Q: The target is an ImmA/IrrE family metallo-endopeptidase from Verrucomicrobiota, possibly one domain of it: MVTLDKSYVSPVPTNWTQQSVQDFAETTAAKLGYQPGGDIEHVVRLLGGMVTDEHWDSPSATGYIEVRDSRDFTINLSPLASGTRRRFTTAHELGHYILHTHMGKLHPVRITREGSNRLEWEANWFAAGFLMPTAEFKRLVKEGRNDAELAFHFDVSMSAVEIRRTVLG

The starting minibinder is: MSDEEIVEALREAAEAFAKGKPGALDAMITVLEKVNERFEDNPEVRDALWSIQPFHQSRSQIVEKILKLAEAIEEAL

Folding the sequences together gives this model.
Amino acid sequence: MVTLDKSYVSPVPTNWTQQSVQDFAETTAAKLGYQPGGDIEHVVRLLGGMVTDEHWDSPSATGYIEVRDSRDFTINLSPLASGTRRRFTTAHELGHYILHTHMGKLHPVRITREGSNRLEWEANWFAAGFLMPTAEFKRLVKEGRNDAELAFHFDVSMSAVEIRRTVLG
Amino acid sequence: MSDEEIVEALREAAEAFAKGKPGALDAMITVLEKVNERFEDNPEVRDALWSIQPFHQSRSQIVEKILKLAEAIEEAL
Repeated sequence: MVTLDKSYVSPVPTNWTQQSVQDFAETTAAKLGYQPGGDIEHVVRLLGGMVTDEHWDSPSATGYIEVRDSRDFTINLSPLASGTRRRFTTAHELGHYILHTHMGKLHPVRITREGSNRLEWEANWFAAGFLMPTAEFKRLVKEGRNDAELAFHFDVSMSAVEIRRTVLG
Repeated sequence: MSDEEIVEALREAAEAFAKGKPGALDAMITVLEKVNERFEDNPEVRDALWSIQPFHQSRSQIVEKILKLAEAIEEAL
């Protein structure tokens, strides 16, 4: 009967431009030692978090983050997510931790992927910049790599590559 | 912005995105944010909005879902 309905703090979007979020994400990835196609779950652990593919709250959410304290957070993914979708969703939730909770200074926070709001778009921009840095993307395009080769290099979906190419245009 | 103008902006955003125009994604985000604010209490519009997953869907899927969102809004008018 009594369910502990924790009082979560509501984060606010940075309201930075798409370019600013992506540039920040690229810088952040470099500072954390993330290389394209690398082990993003290692980055999560380095920051004190964990990734789990058990869905505790299973409605329509494909993933969510719960931040309990600085260096104490969990990224929850759909158990059906694998490969490139798992990577992108993990980077998306890292965006919430880094941008929207300020590395856990804002807590307790729980963010689900419901609706198309500014927070979610900022996290998408973060994920794209984190996983597919501009200079590396443009270098490979200049070398003649096609979308399949780019997707393999960054270990992301063809859809993510297509959108990144549109953005960097 | 009227509800009719929102529908028109969604269709324009879908067309720009389908053509791969620079800035189309940003324009799409702007319109989707207005939809979210205006139709928060309409579950059919919200479901259509939630179906749009741009980094997990092909360009043609995203266009189709934006157009379905526009239809859901038109039916709410």

A: All structures and binding effects here come from computation, not measurement.

Q: What does the binder's loop mutation Q53→K do?

A: Predicted affinity is about the same. Q53 only grazes the target's R113, and lysine finds no lasting partner, so little seems at stake. The starting design remains the running best.

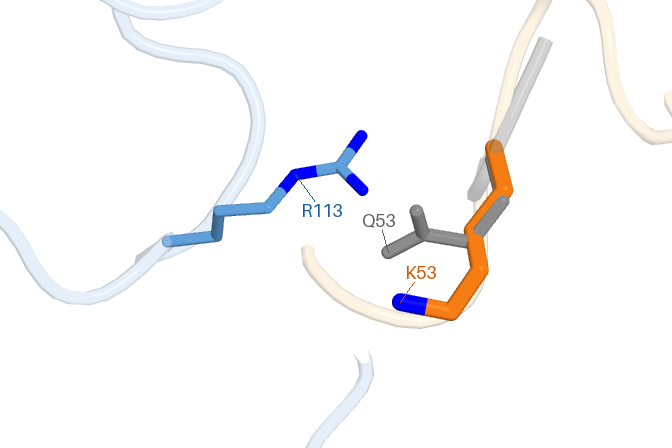
Q53→K beside target R113, with the old side chain gray, the new one orange and target residues blue. The close-ups each come from a single predicted structure, whose polar contacts are dashed; the discussion ignores those that don't recur across predictions.

Q: What about F55→S, in the same loop?

A: Predicted affinity is lower. The phenylalanine ring nestles among the target's F88, N124, A128, A160 and I163. With serine, the binder cannot be placed reliably, probably because so small a side chain leaves this largely nonpolar pocket empty.

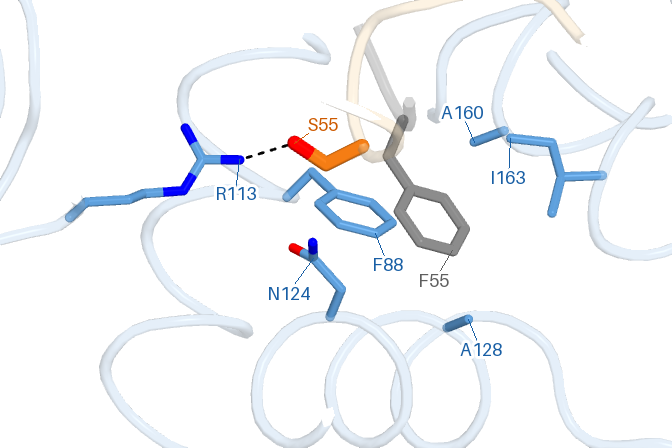
F55→S among target residues including F88, N124, A128 and I163.

Q: And K21→Q, in the loop after helix 1?

A: It leaves predicted affinity essentially unchanged. Lysine brushes the target's T166 and glutamine keeps no stable contact, suggesting a peripheral side chain.

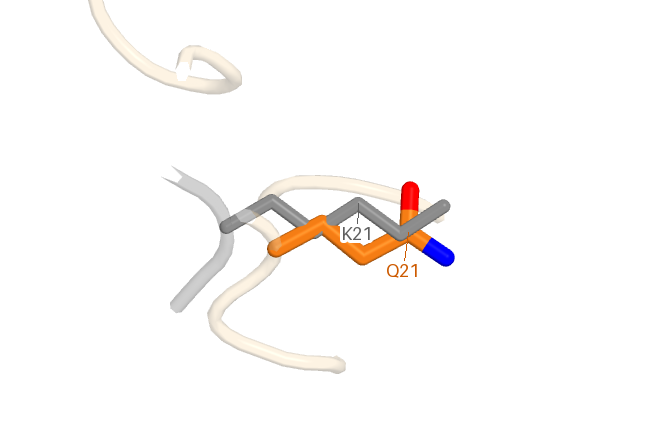
K21→Q, with no target residue close enough to draw.

Q: How does the loop mutation Q57→R fare?

A: The variant has lower predicted affinity. Q57 makes a backbone hydrogen bond with the target's S159, whereas the arginine variant has no dependable pose. Arginine has the same backbone, so that bond alone does not explain the drop.

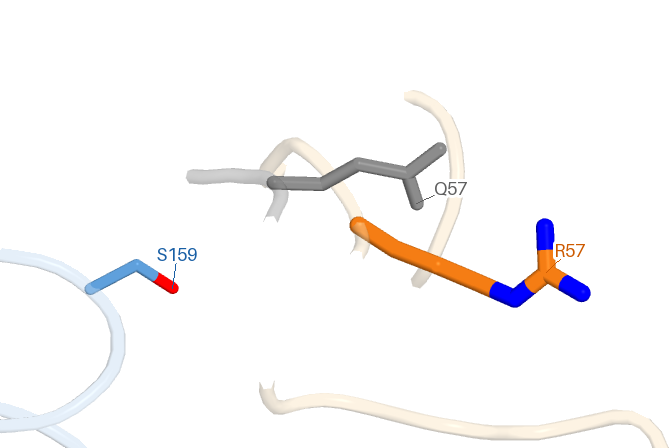
Q57→R next to target S159.

Q: What happens with F55→M?

A: Predicted affinity is lower, and the binding pose becomes uncertain. Methionine is hydrophobic but flexible, and lacks the flat ring that lies against the target's F88 and I163. Together with serine, this suggests that the pocket favors an aromatic shape.

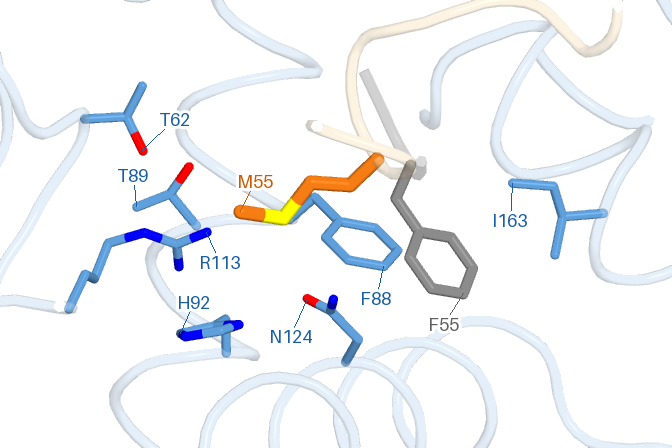
F55→M with target residues including F88, H92, N124 and I163.

Q: And S58→Q, just before helix 4?

A: This gives lower predicted affinity. Serine makes only slight contact with the target's S159, yet with glutamine no trustworthy pose emerges. The longer side chain may crowd the loop, though the contacts do not show it.

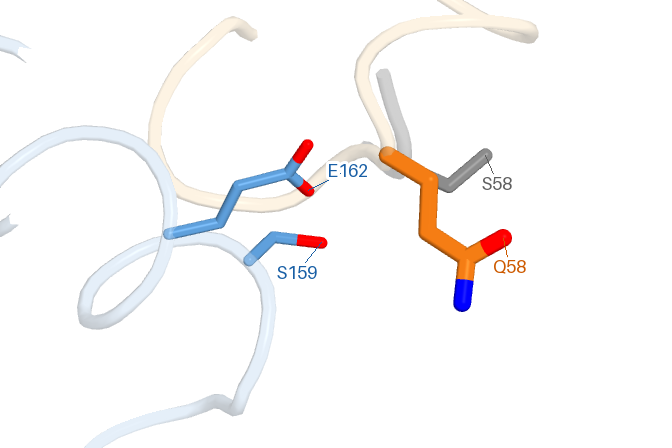
S58→Q near target S159 and E162.

Q: What does I29→V do in helix 2?

A: Predicted affinity is higher, making this the running best. Both side chains rest against the target's W121 and W125. Valine is one carbon shorter and may fit those tryptophans more comfortably, but the unchanged partners leave the cause open.

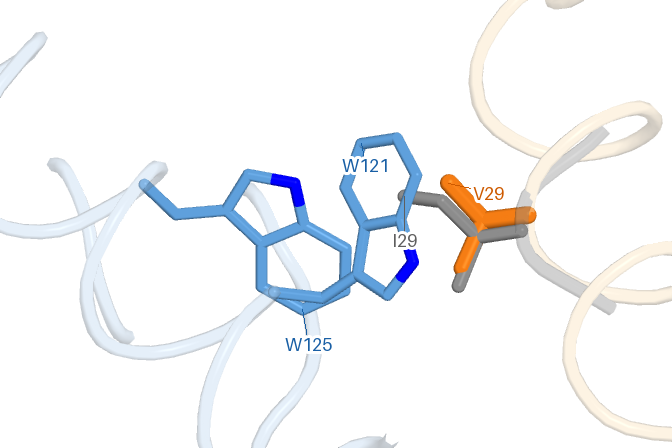
I29→V against target W121 and W125.

Q: What about F55→Y?

A: The variant shows higher predicted affinity and becomes the running best, carrying V29 along. Tyrosine keeps the ring's pocket contacts and a backbone hydrogen bond to the target's S157. Elsewhere, binder D26 gains a hydrogen bond to target Q18. The added hydroxyl has no clear partner in this model, so its role is uncertain.

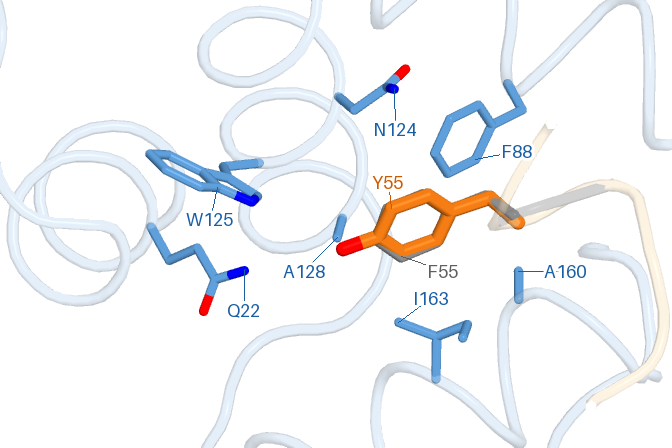
F55→Y among target residues including Q22, F88, N124 and I163.

Q: How about E33→D, in helix 2?

A: Predicted affinity comes out lower. Glutamate both lies along the target's R118 and forms a salt bridge with it; the shorter aspartate keeps only the bridge. Binder L32 gains contact with W121, but Q57 loses its backbone bond to S159. The shorter reach may shift the binder unfavorably in this design.

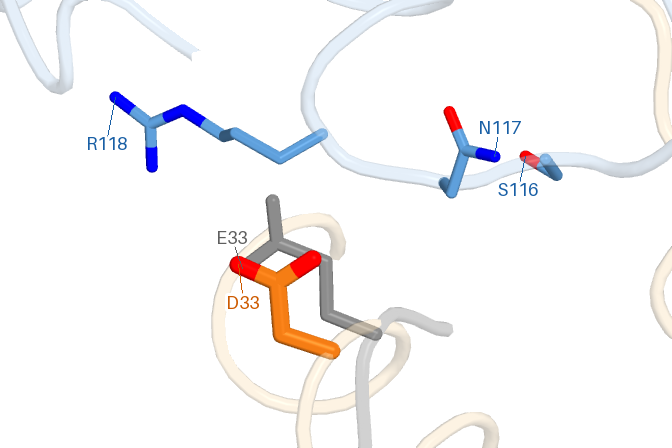
E33→D beside target S116, N117 and R118.

Q: And D26→T, on the same helix?

A: Predicted affinity is far lower. Aspartate's hydrogen bond to the target's Q18 gives way to threonine contacting target T166. Binder F17, L49 and W50 also lose their contacts with I163, S116 and G115, respectively. Such scattered losses suggest that D26 helps orient the whole binder.

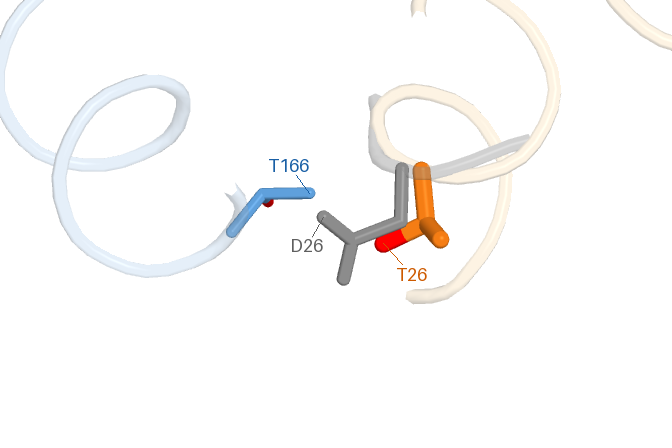
D26→T near target T166, with the old binder superimposed on the new pose.

Q: What comes of N36→L, further along helix 2?

A: Much lower predicted affinity. Asparagine skims the target's S116 and N117, and leucine only N117. Binder L25 loses W121, L49 loses S116, and Q53 loses a hydrogen bond to R85, despite L32 reaching W121 and Y55 bonding to Q18 and Q22. A hydrophobic side chain may suit this polar edge poorly.

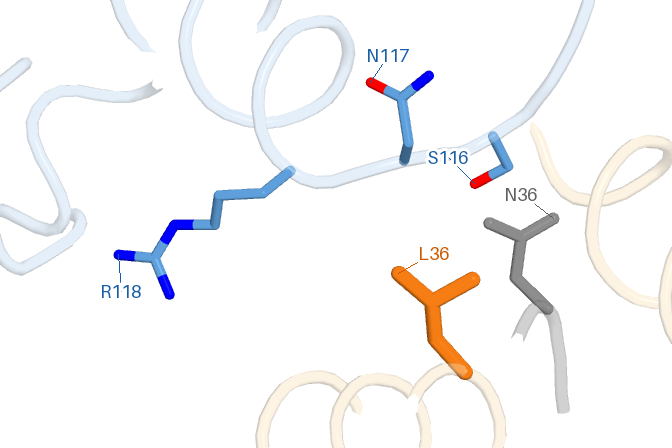
N36→L near target S116, N117 and R118.

Q: What does E33→H do?

A: Predicted affinity is lower. Histidine, usually uncharged, loses the salt bridge and hardly meets the target's R118. Binder D26, L49 and W50 lose contacts too. The charge pairing probably helps hold helix 2 in place.

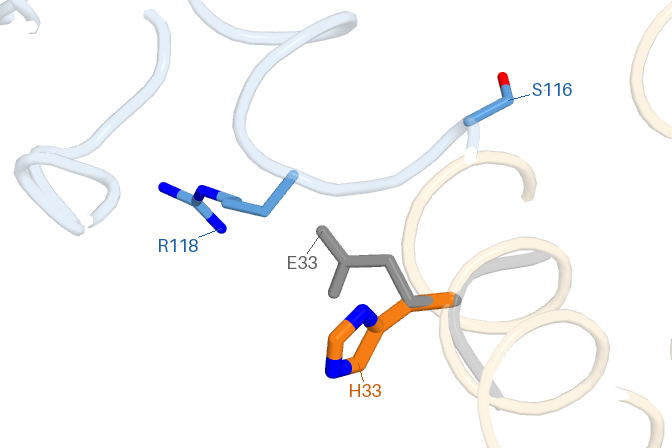
E33→H beside target S116 and R118.

Q: And G20→Q, in the loop after helix 1?

A: The result is far lower predicted affinity. Glycine just brushes the target's T166, and glutamine holds no contact. Binder L32, W50 and Y55 gain contacts, but Q53 and H56 lose R85, and Y55 loses its backbone bond to S157. Glycine allows backbone angles that other residues resist, so this turn may depend on it.

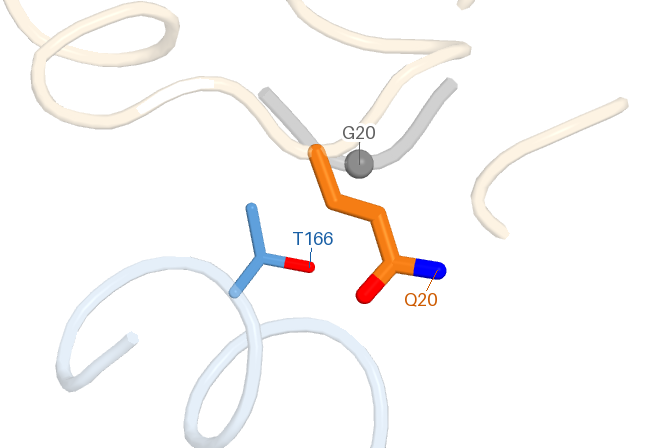
G20→Q near target T166.

Q: How does I62→K fare in helix 4?

A: Predicted affinity is much lower. Isoleucine lightly meets the target's I163, while the lysine variant cannot be positioned with confidence. A charge is probably unwelcome beside that hydrophobic residue, and might also disturb the binder's own packing.

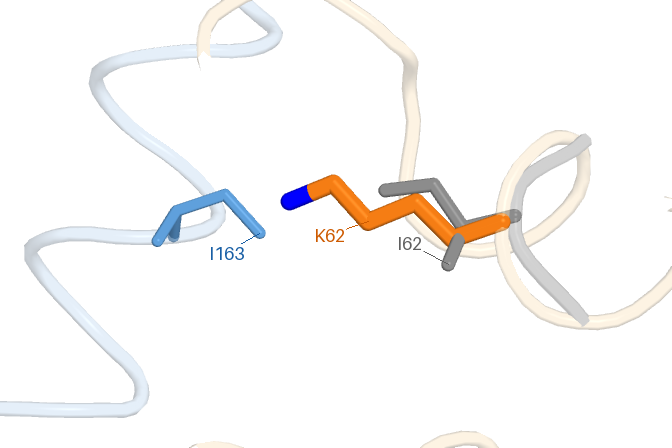
I62→K near target I163, with the variant superimposed on the earlier design's pose.

Q: What about L25→Q, in helix 2?

A: Predicted affinity is far higher, and the running best now carries Q25, V29 and Y55. Leucine contacts the target's W121, while glutamine lies against both W121 and W125 and hydrogen-bonds to W125. Tryptophan offers a ring NH as well as a nonpolar face, and glutamine can plausibly use both.

Binder D26 also settles against target T17 and Q18, moving its hydrogen bond to Q18's backbone. The bonds from binder Q53 to R85 and from Y55 to S157 disappear, apparently at an affordable cost.

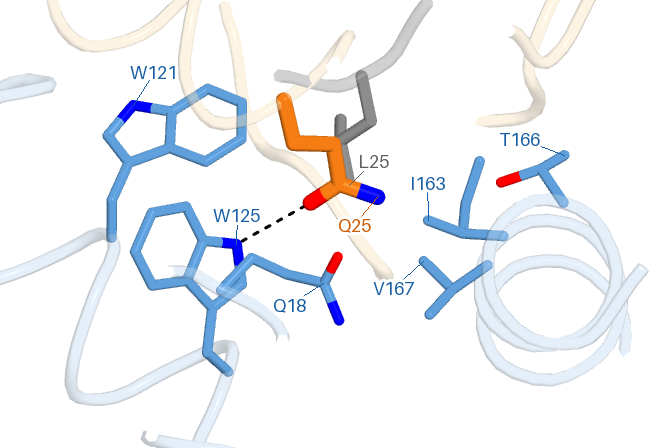
L25→Q with target residues including Q18, W121 and W125.

Q: And V29→Q, one helical turn along?

A: Here predicted affinity is far lower. Valine now sits against the target's R118, W121 and W125, and glutamine leaves no reliable pose. Given the isoleucine result, this spot seems to favor a compact, nonpolar side chain.

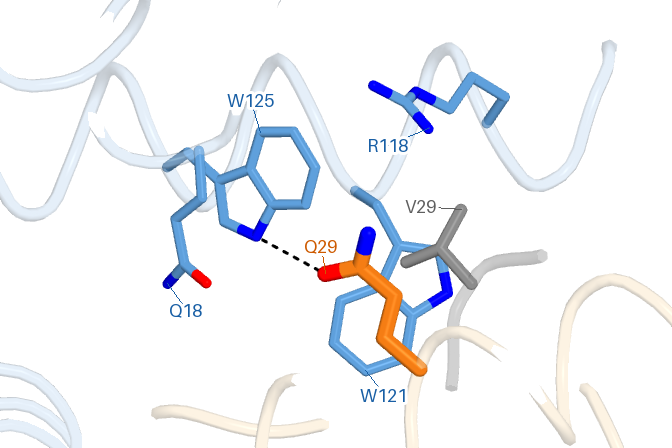
V29→Q among target Q18, R118, W121 and W125.

Q: What happens on reversing an earlier mutation, with Y55→F?

A: It gives much lower predicted affinity. In the running best, tyrosine hydrogen-bonds to the target's Q22. Phenylalanine cannot, although it keeps the pocket contacts, adds A160 and makes a backbone bond to S157, while binder Q25 gains a bond to Q18. The hydroxyl is the only chemical difference, so its bond to Q22 is a likely reason for tyrosine's advantage here.

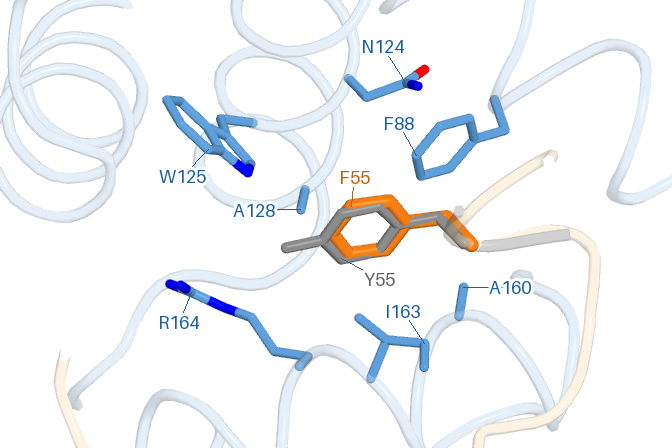
Y55→F among target residues including F88, N124, W125 and I163.

Q: What does E33→D do in the present running best?

A: Predicted affinity barely changes, so E33 stays. Aspartate again keeps the salt bridge to the target's R118 and gives up the packing, but this time no other contacts shift. The stronger predicted hold around Q25 may make side-chain length less important.

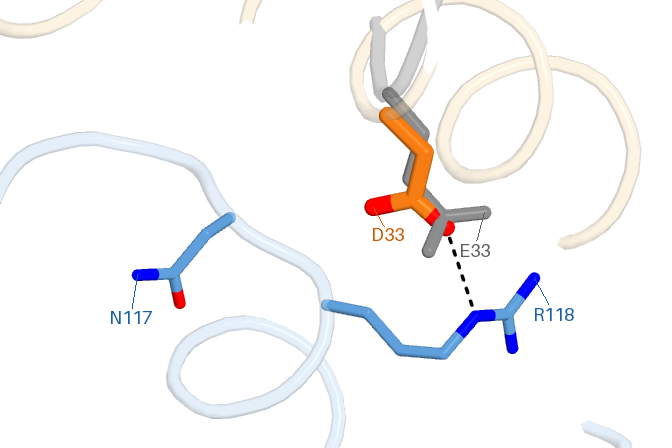
E33→D beside target N117 and R118.

Q: Which design is best overall?

A: The one combining L25→Q, I29→V and F55→Y, with a confidently modelled interface and far higher predicted affinity than the start: MSDEEIVEALREAAEAFAKGKPGAQDAMVTVLEKVNERFEDNPEVRDALWSIQPYHQSRSQIVEKILKLAEAIEEAL

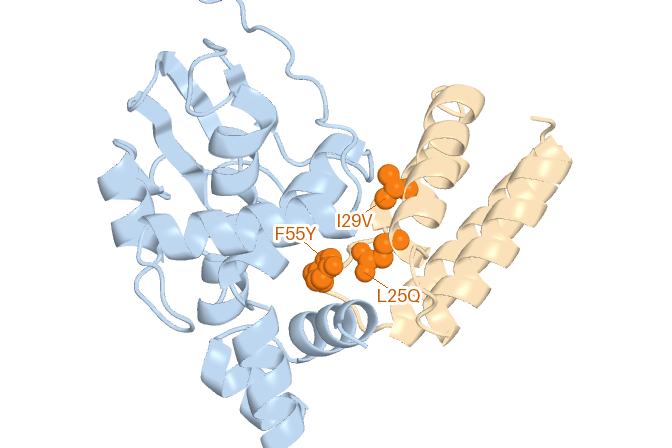
The final complex, with the target pale blue, the binder pale orange and the side chains that differ from the start as orange spheres.

Q: What does this target want from a binder?

A: The predictions favor two anchors. One is an aromatic ring at binder position 55, filling the pocket of target F88, N124, W125, A128 and I163, preferably tyrosine for its reach to Q22. The other is helix 2 lying across target W121 and W125, with a hydrogen-bonding glutamine at 25 and a compact valine at 29, flanked by M28 and L32.

Around these, they favor aspartate at 26 for the target's Q18, an acidic residue at 33 for R118, and hydrophobic F17 and I62 beside I163. Binder H56 meets target R85 and F88, and R59 meets E162 and T166, though neither is varied here.

They disfavor serine or methionine at 55, glutamine at 29, threonine at 26, histidine at 33, lysine at 62 and arginine at 57. Light contact does not make a position free to change: K21 and Q53 tolerate their mutations, but G20, N36 and S58 are best kept.